Client: How does a binder grip a mostly hydrophobic patch while also satisfying its exposed backbone groups? My target is a TonB C-terminal domain-containing protein from Ponticaulis.

Target sequence: MTNIARRISILLTAALLALAPASAQDNEVSNEVRVVTHPHPIYPAVAALSGMEGRCLTKFRLLDYGATIIVDGVICSAPIFCLPSRNALQGAEFQVIDVEGTLTPGARDAIFYPFRFAQGDDMRDIPDEELVECEFPDSGETTS

Starting minibinder, 83 residues: QSFDPFTVPLSNLSPRARARIRYLIRRGAEEGGLSPEAERQIDQLLAAVLSPEERAAIIAKLRRELAEMERARRRRRRRRRRR

Structure prediction before any mutation:
């Protein structure tokens, strides 16, 4: 009961934010992320033809109103899904906005985006503990 | 541009054909690439559902993906201070 009441109060407070300058509560830029063009990964041929399914979780930052995407990490259930997930982020478009929906130059970090590589509706849930860190060839080798 | 494997009609490949392709791909991953014989077998199995141009494209994509997986494995081993 108390937890439900607290959650309802949070939602009601959010509904009343138009009357209060609530952005003062943390004094840091409280930025949100709006997805303009969703990332769509290309299913790897190795996985598609062998019936391999999986998922990834990506972590990234946005700079320059969302125009610059910095991929901080990718963890996947199998290495074959690593590059498709990072490439999908590169093809997406995001905006960094304030609580009023206005584009802001503030940075936004610790953004998580999941990717599923499924061939049907019954893909098994893969817990986060099964995801392993991806490594990419661009560590000091690819600059352009 | 990029060949989209989702255009492959997986329901038209028999379970045995898919199992054969899976085996050949798994062996290629262990060996760091597909042998010419493995490529021919995959090409033959896909002929039922793909044109020759589509088959050539997907085999080229398989080669690149398997080669990148092998390079990634080698980089990971070197960074773990095998020396």
């Amino acid at each position: 009961m108390t937890n439900i009441a607290r959650r309802i109060s949070i939602l009601l407070t959010a509904a009343l934010l138009a009357l209060a300058p609530a952005s003062a509560q943390d004094n840091e830029v409280s930025n949100e992320v709006r997805v303009v063009t969703h990332p769509h990964p290309i299913y790897p041929a190795v996985a598609a033809l062998s019936g391999m399914e999986g998922r990834c979780l990506t972590k990234f930052r946005l700079l320059d109103y969302g125009a610059t995407i910095i991929v901080d990490g990718v963890i996947c259930s199998a290495p074959i899904f690593c590059l498709p997930s990072r490439n999908a982020l590169q093809g997406a478009e995001f905006q960094v906005i304030d609580v009023e929906g206005t584009l802001t130059p503030g940075a936004r970090d610790a953004i998580f985006y999941p990717f599923r590589f499924a061939q049907g509706d019954d893909m098994r849930d893969i817990p986060d503990e099964e995801l392993v860190e991806c490594e990419f060839p661009d560590s000091g080798e690819t600059t352009s | 541009q990029s060949f989209d494997p989702f255009t492959v009609p997986l329901s038209n490949l028999s379970p045995r054909a898919r199992a054969r392709i899976r085996y050949l791909i798994r062996r290629g991953a262990e060996e760091g690439g597909l042998s010419p014989e493995a490529e021919r077998q995959i090409d033959q199995l896909l002929a039922a559902v793909l044109s020759p141009e589509e088959r050539a494209a997907i085999i080229a994509k398989l080669r690149r993906e398997l080669a990148e997986m092998e390079r990634a494995r080698r980089r990971r081993r070197r960074r773990r201070r095998r020396r």

Consultant: All structures and binding outcomes here are computed predictions, with no measurements behind them. Initially, the binder's Ile21 and Ile25 in helix 1 and Leu62 and Leu66 in helix 3 gather around a target helix bearing Ala45, Val46 and Leu49. Binder Glu65 hydrogen-bonds to the backbone of target Ala45 and Val46. Each trial makes swaps in the best binder so far, the incumbent.

Client: Suppose the starting design acquires R22K, A48P and R77E. Which way does binding move?

Consultant: Upward, most likely, so this becomes the incumbent. Binder Lys22 rests against target Ser50 as arginine does, keeping the positive charge. Binder positions 48, in a loop, and 77, in helix 3, have no lasting target contact before or after. The contacts don't explain the gain.

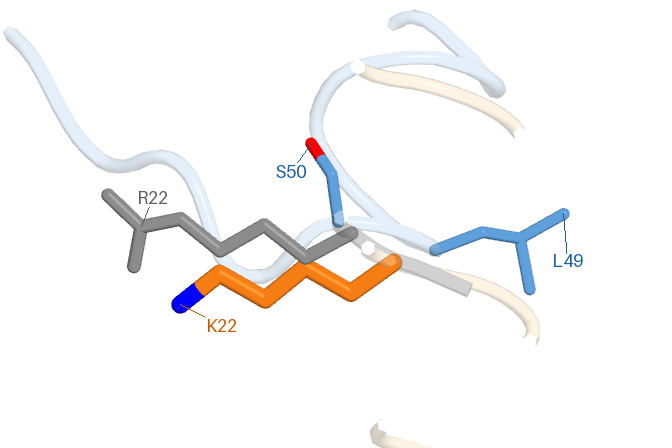
R22K beside target Leu49 and Ser50, with the old side chain gray, the new one orange and target residues blue. These views use one predicted model apiece and draw its polar contacts as dashes; the text goes by what most predictions agree on, which may be fewer bonds.

Client: Would you expect I25V, R26Q and A60R to loosen the hold?

Consultant: No, the predicted hold tightens, and all three carry forward. The binder's smaller Val25 still covers target Val46 and Leu49, Gln26 newly grazes target Ser50, and position 60 stays off the interface. Elsewhere, binder Thr7 gains a hydrogen bond to the target's Gln119 backbone, and binder Ile58 meets Leu49. Trimming position 25 may let the helices settle closer, though no swap is isolated.

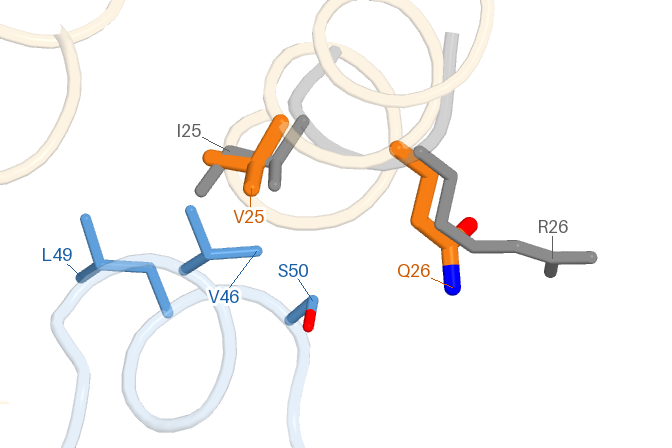
I25V and R26Q with target Val46, Leu49 and Ser50.

Client: Is the I21A, I58H, E65K variant a poorer binder than the incumbent?

Consultant: Yes, far poorer by prediction, with no reliable pose. Binder Ile21 and Ile58 both touch target Leu49; alanine is shorter and histidine more polar. Lysine also cannot accept the backbone hydrogen bonds that binder Glu65 does. Any of these could be responsible.

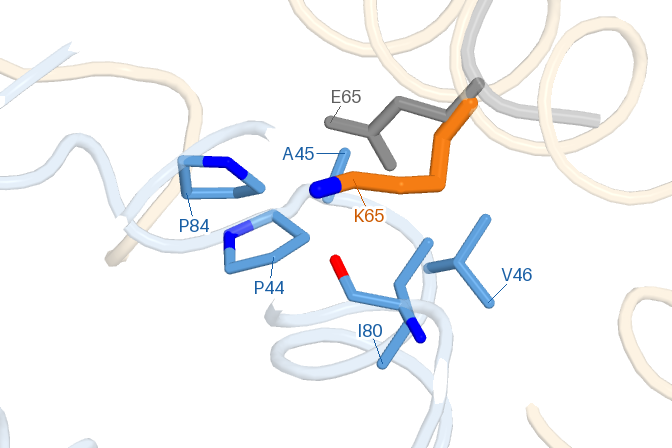
E65K laid onto the earlier pose, near target Pro44, Ala45, Val46 and Ile80.

Client: How would K22R, V25M and K61I change the interaction?

Consultant: They are predicted to weaken it greatly, leaving the binder's placement uncertain. Methionine may crowd the space beside target Val46 and Leu49, while isoleucine cannot supply the hydrogen bond from the incumbent's Lys61 to the target's Tyr43 backbone. Binder Arg22 already fits against target Ser50 in the starting design, so it seems less suspect.

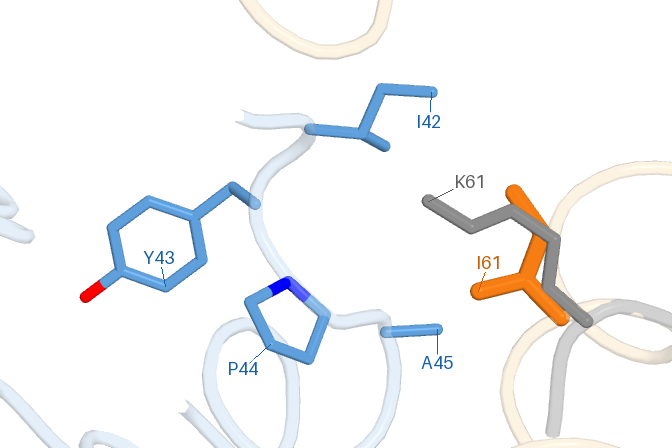
K61I laid onto the earlier pose, near target Ile42, Tyr43, Pro44 and Ala45.

Client: If the incumbent takes on S2K, F3K, L10I and R75E, where does binding go?

Consultant: Downward, most likely. In the binder's opening loop, Ser2 hydrogen-bonds to the backbone of target Pro41, Arg116 and Ala118, and Phe3 brushes target Tyr43; neither lysine holds a contact. Binder Ile10 keeps target Leu49, but Glu75 loses target Pro137. The pose shifts, and binder Asp4 loses contacts while Phe6 gains some. A loosened loop is a plausible cause.

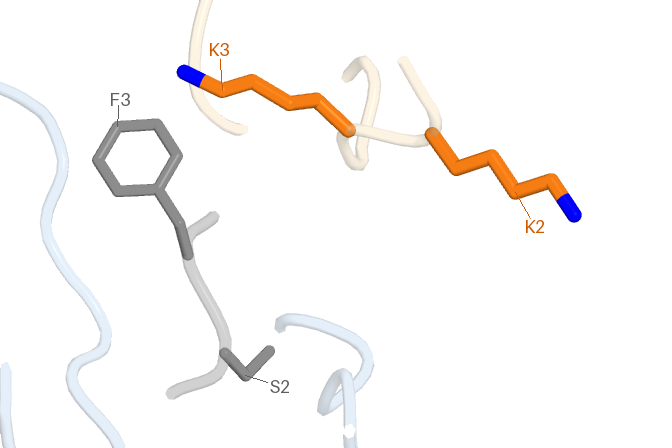
S2K and F3K, with the old binder laid onto the new pose and no target residue close enough to draw.

Client: Should F3M, I21W, E68Y and R75M loosen the grip?

Consultant: Yes, severely in the prediction, and no convincing complex emerges. Tryptophan may be too bulky where binder Ile21 meets target Leu49. The other swaps alter a light touch on target Tyr43 and helix 3 contacts with target Leu83 and Pro137, so the blame can't be assigned.

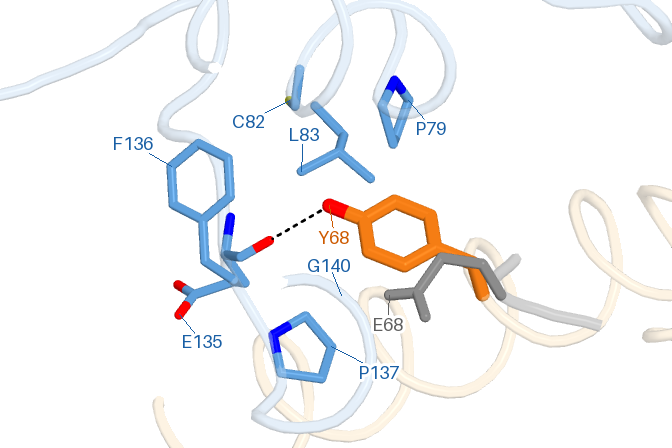
E68Y among target Pro79, Cys82, Leu83 and Pro137.

Client: Does the T7R, K22S, E65R variant bind more poorly?

Consultant: Yes, it is expected to bind far more poorly, without a dependable pose. The swaps replace binder Thr7, which bonds to target Gln119, and shorten the side chain against target Ser50. Arginine at binder position 65, like lysine, puts a hydrogen-bond donor where the target backbone probably needs an acceptor.

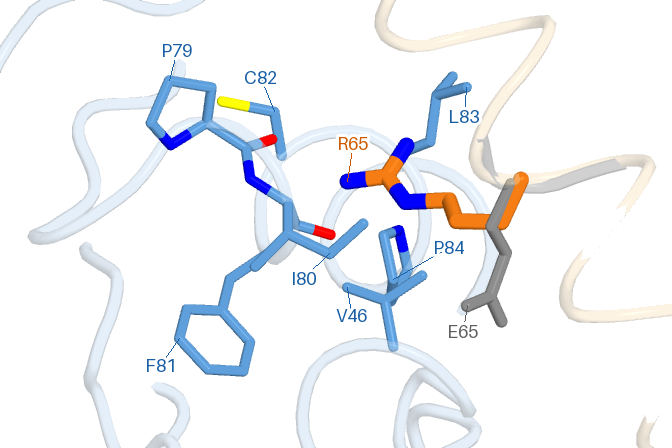
E65R laid onto the earlier pose, near target Val46, Ile80 and Leu83.

Client: What would F3L, L10F, L62Q and E65D do to the interaction?

Consultant: Weaken it sharply, by prediction; no trustworthy pose remains. Glutamine brings polarity where binder Leu62 covers target Ala45, Val46 and Leu49, and phenylalanine adds bulk where binder Leu10 meets Leu49. Aspartate keeps the charge with less reach, while binder Phe3 has only glancing contacts to lose. Disturbed hydrophobic packing is a reasonable guess.

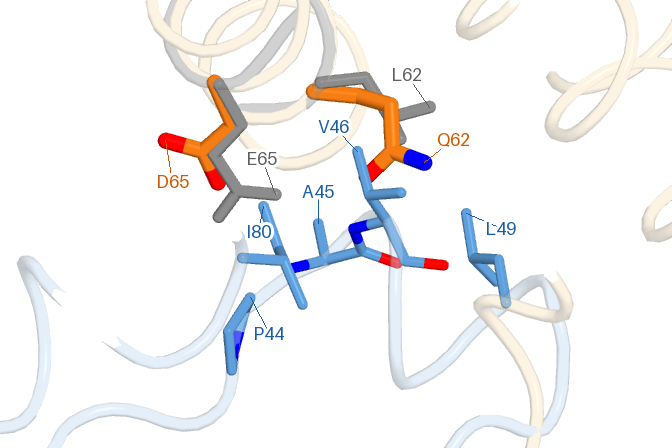
E65D and L62Q laid onto the earlier pose, near target Ala45, Val46 and Leu49.

Client: Imagine the incumbent with F6G, A29I, A57I and E68M. Which direction does binding take?

Consultant: Upward, most likely, making this the new incumbent. In helix 1, binder Ile29 reaches target Val46, which alanine does not. Binder Met68 keeps the contact with target Leu83, and may suit that greasy neighbor better than glutamate. Binder Gly6 only skims the target, like the phenylalanine it replaces, and position 57 stays clear.

The pose shifts too: binder Ser2 releases target Pro41 and Arg116, binder Asp4 bonds to the target's Tyr43 backbone, and binder Pro5 settles on target Pro44 and Ala45. No swap can take sole credit.

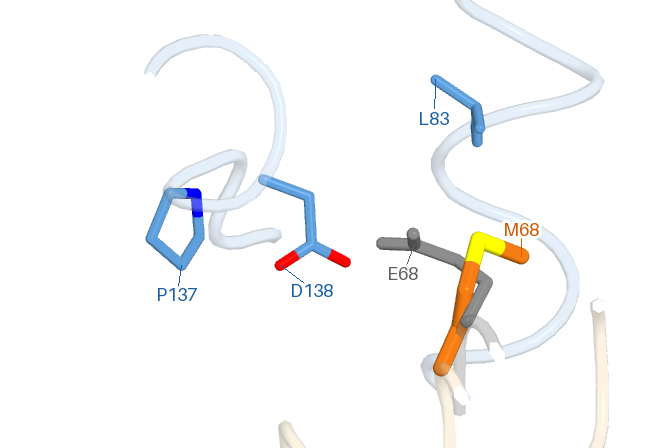
E68M with target Leu83, Pro137 and Asp138.

Client: Would you expect L62I, M68L and R71Y to slacken the hold?

Consultant: Yes, the modelled hold loosens. Binder Ile62 keeps target Val46 but loses Ala45 and Leu49, perhaps because it branches closer to the backbone than leucine. Binder Leu68 only grazes target Leu83. Binder Tyr71 trades arginine's salt bridge with target Glu141 for contact with target Pro137, which binder Arg75 loses.

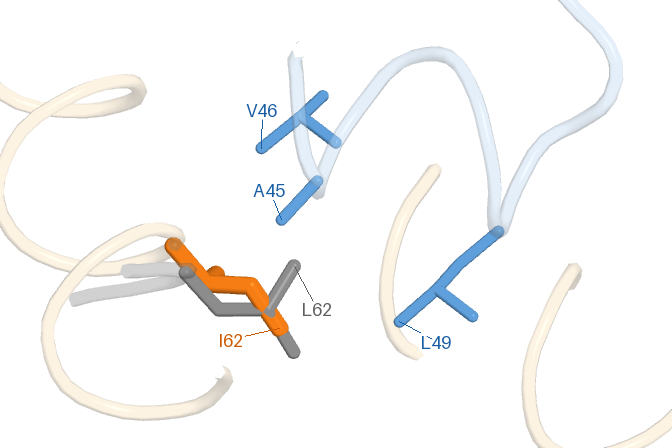
L62I with target Ala45, Val46 and Leu49.

Client: Is a variant with F3E, P5K and V25P a poorer binder?

Consultant: Yes, predicted to be much poorer, with no settled pose. Proline probably distorts helix 1 just where binder Val25 meets target Val46, Leu49 and Ser50. P5K removes the ring lying against target Pro44 and Ala45, and F3E puts a charge near target Ile42.

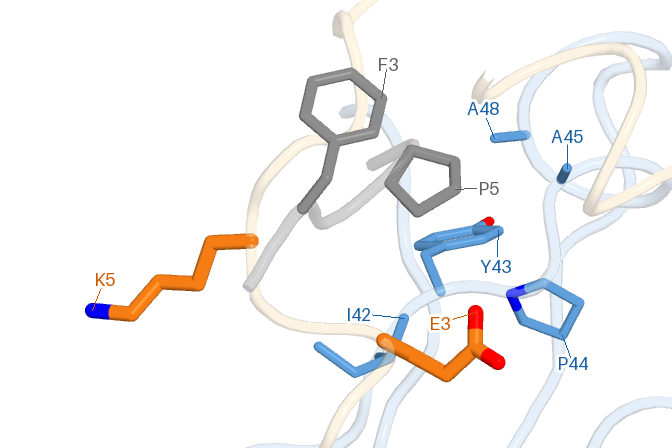
P5K and F3E laid onto the earlier pose, near target Ile42, Tyr43, Pro44 and Ala45.

Client: How would Q1R, L10K, I29A and I58V affect the interaction?

Consultant: They are expected to weaken it. Binder Lys10 leaves target Leu49 for Gln119, and binder Ala29 no longer reaches target Val46. Binder position 1 stays free, and position 58 keeps its faint contacts. Binder Val8 moves onto Leu49, but apparently doesn't make up for the lost hydrophobic cover.

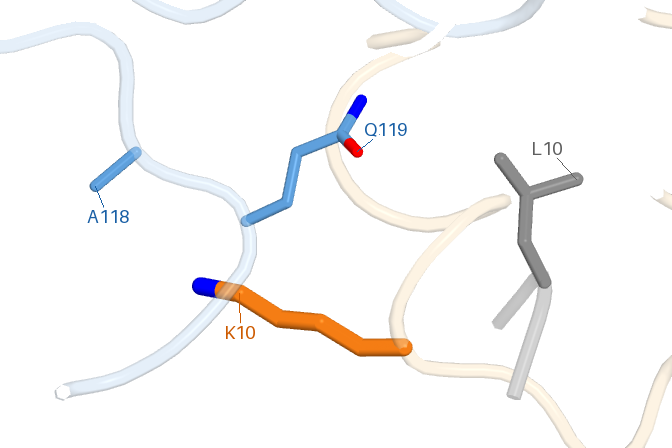
L10K near target Ala118 and Gln119, with the old binder laid onto the new pose.

Client: Say the incumbent acquires Q1F, P5H, G6N and L46D. Where does binding head?

Consultant: Steeply downward, most likely, and the binder finds no clear placement. Binder position 1 has no contact to lose, but replacing Pro5 and Gly6 may reshape the loop along target Tyr43, Pro44 and Ala45. In helix 2, binder Leu46 only brushes target Leu49, so a charge there might instead harm the binder's own core.

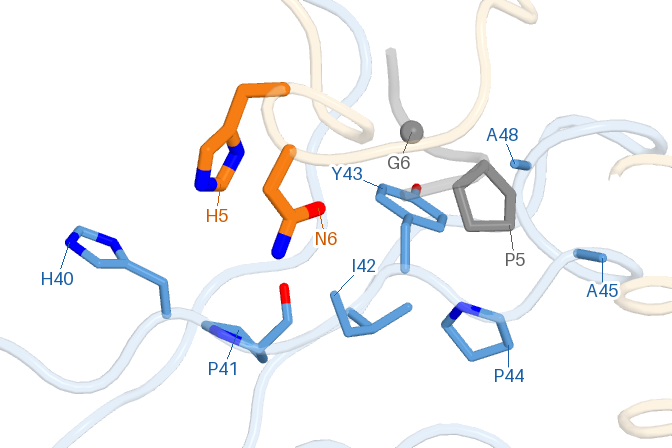
P5H and G6N laid onto the earlier pose, near target Tyr43, Pro44, Ala45 and Ala48.

Client: Do you expect D4S, I21S, L62F and E65D to loosen the grip?

Consultant: Yes, drastically by prediction, leaving no credible pose. The binder's Asp4 and Glu65, both bonded to target backbone, get shorter together. Around target Leu49, binder Ser21 may leave a gap while Phe62 may crowd its neighbors. These effects can't be separated.

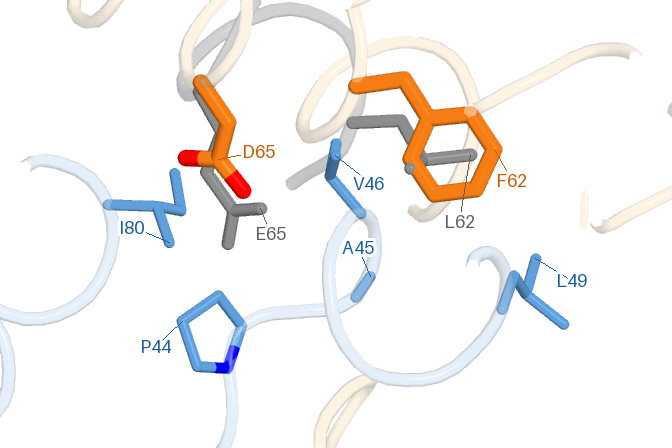
E65D and L62F with target Pro44, Ala45, Val46 and Leu49.

Client: Is the I29T, L62A, E65D variant poorer than the incumbent?

Consultant: Yes, a poorer binder as modelled. Binder Asp65 retains the backbone hydrogen bonds to target Ala45 and Val46, so the shorter acid can reach, though it loses target Pro44. The binder's smaller Thr29 and Ala62 merely skim the target helix, and Met69 slips off target Val46. Thinner packing seems the likelier cause.

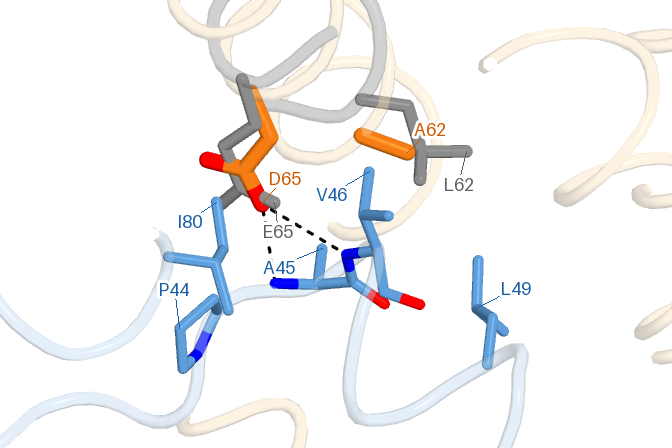
E65D and L62A with target Ala45, Val46, Leu49 and Ile80.

Client: How would S2I, I42L and R81P change the interaction?

Consultant: They likely wouldn't; predicted binding is about equal, and the incumbent stays. Binder Ile2 gains a contact with target Ile42, and binder Ile58 sits more firmly on target Leu49, without evident benefit. The binder's own positions 42, in helix 2, and 81, in helix 3, remain off the interface.

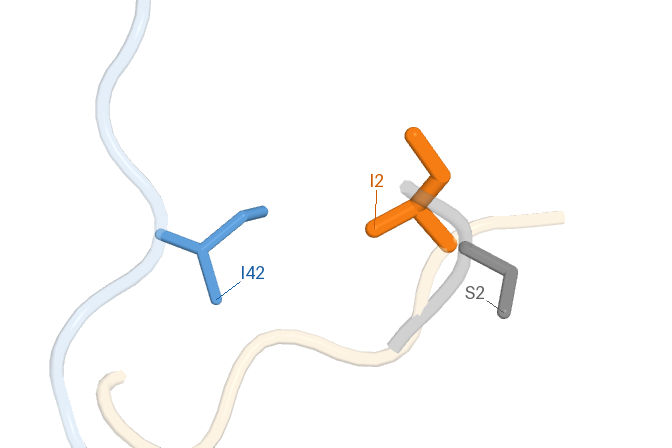
S2I beside target Ile42.

Client: Which design comes out best overall?

Consultant: The one carrying F6G, R22K, I25V, R26Q, A29I, A48P, A57I, A60R, E68M and R77E. It is predicted to bind far better than the start, with a confidently modelled interface.

Its sequence: QSFDPGTVPLSNLSPRARARIKYLVQRGIEEGGLSPEAERQIDQLLAPVLSPEERAIIIRKLRRELAMMERARRRRERRRRRR

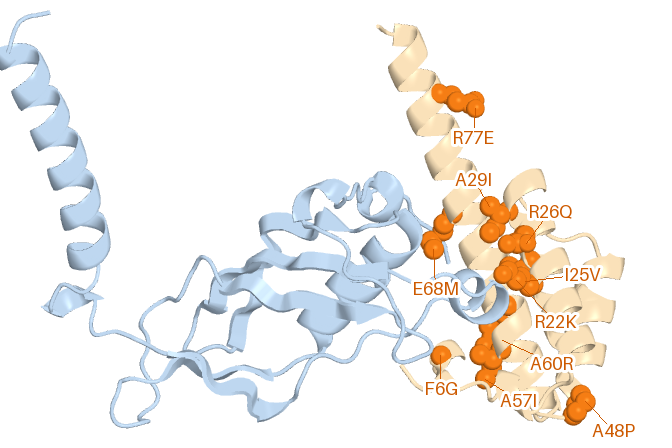
The whole final complex, with the target pale blue, the binder pale orange and side chains that differ from the start as orange spheres.

Client: So what does this target want from a binder?

Consultant: The predictions favor snug aliphatic cover over target Ala45, Val46 and Leu49, supplied by binder Leu10, Ile21, Val25, Ile29, Leu62 and Leu66. They also favor hydrogen-bond acceptors facing the target backbone: binder Glu65 for Ala45 and Val46, and binder Asp4 for Tyr43, with Pro5 packed alongside. At the edges, binder Lys22 meets target Ser50, binder Met68 and Met69 cover target Leu83 and Ile80, and binder Arg75 lies on target Pro137. Binder Arg71 and Arg79 form salt bridges with target Glu141 and Glu135.

Because the swaps come in groups, individual preferences are inferences. Still, the predictions disfavor variants with a positive charge at binder position 65, a replacement for Leu62 or Pro5, a much smaller or larger residue at 21, methionine or proline at 25, or polar side chains in place of the hydrophobic cover on target Val46 and Leu49.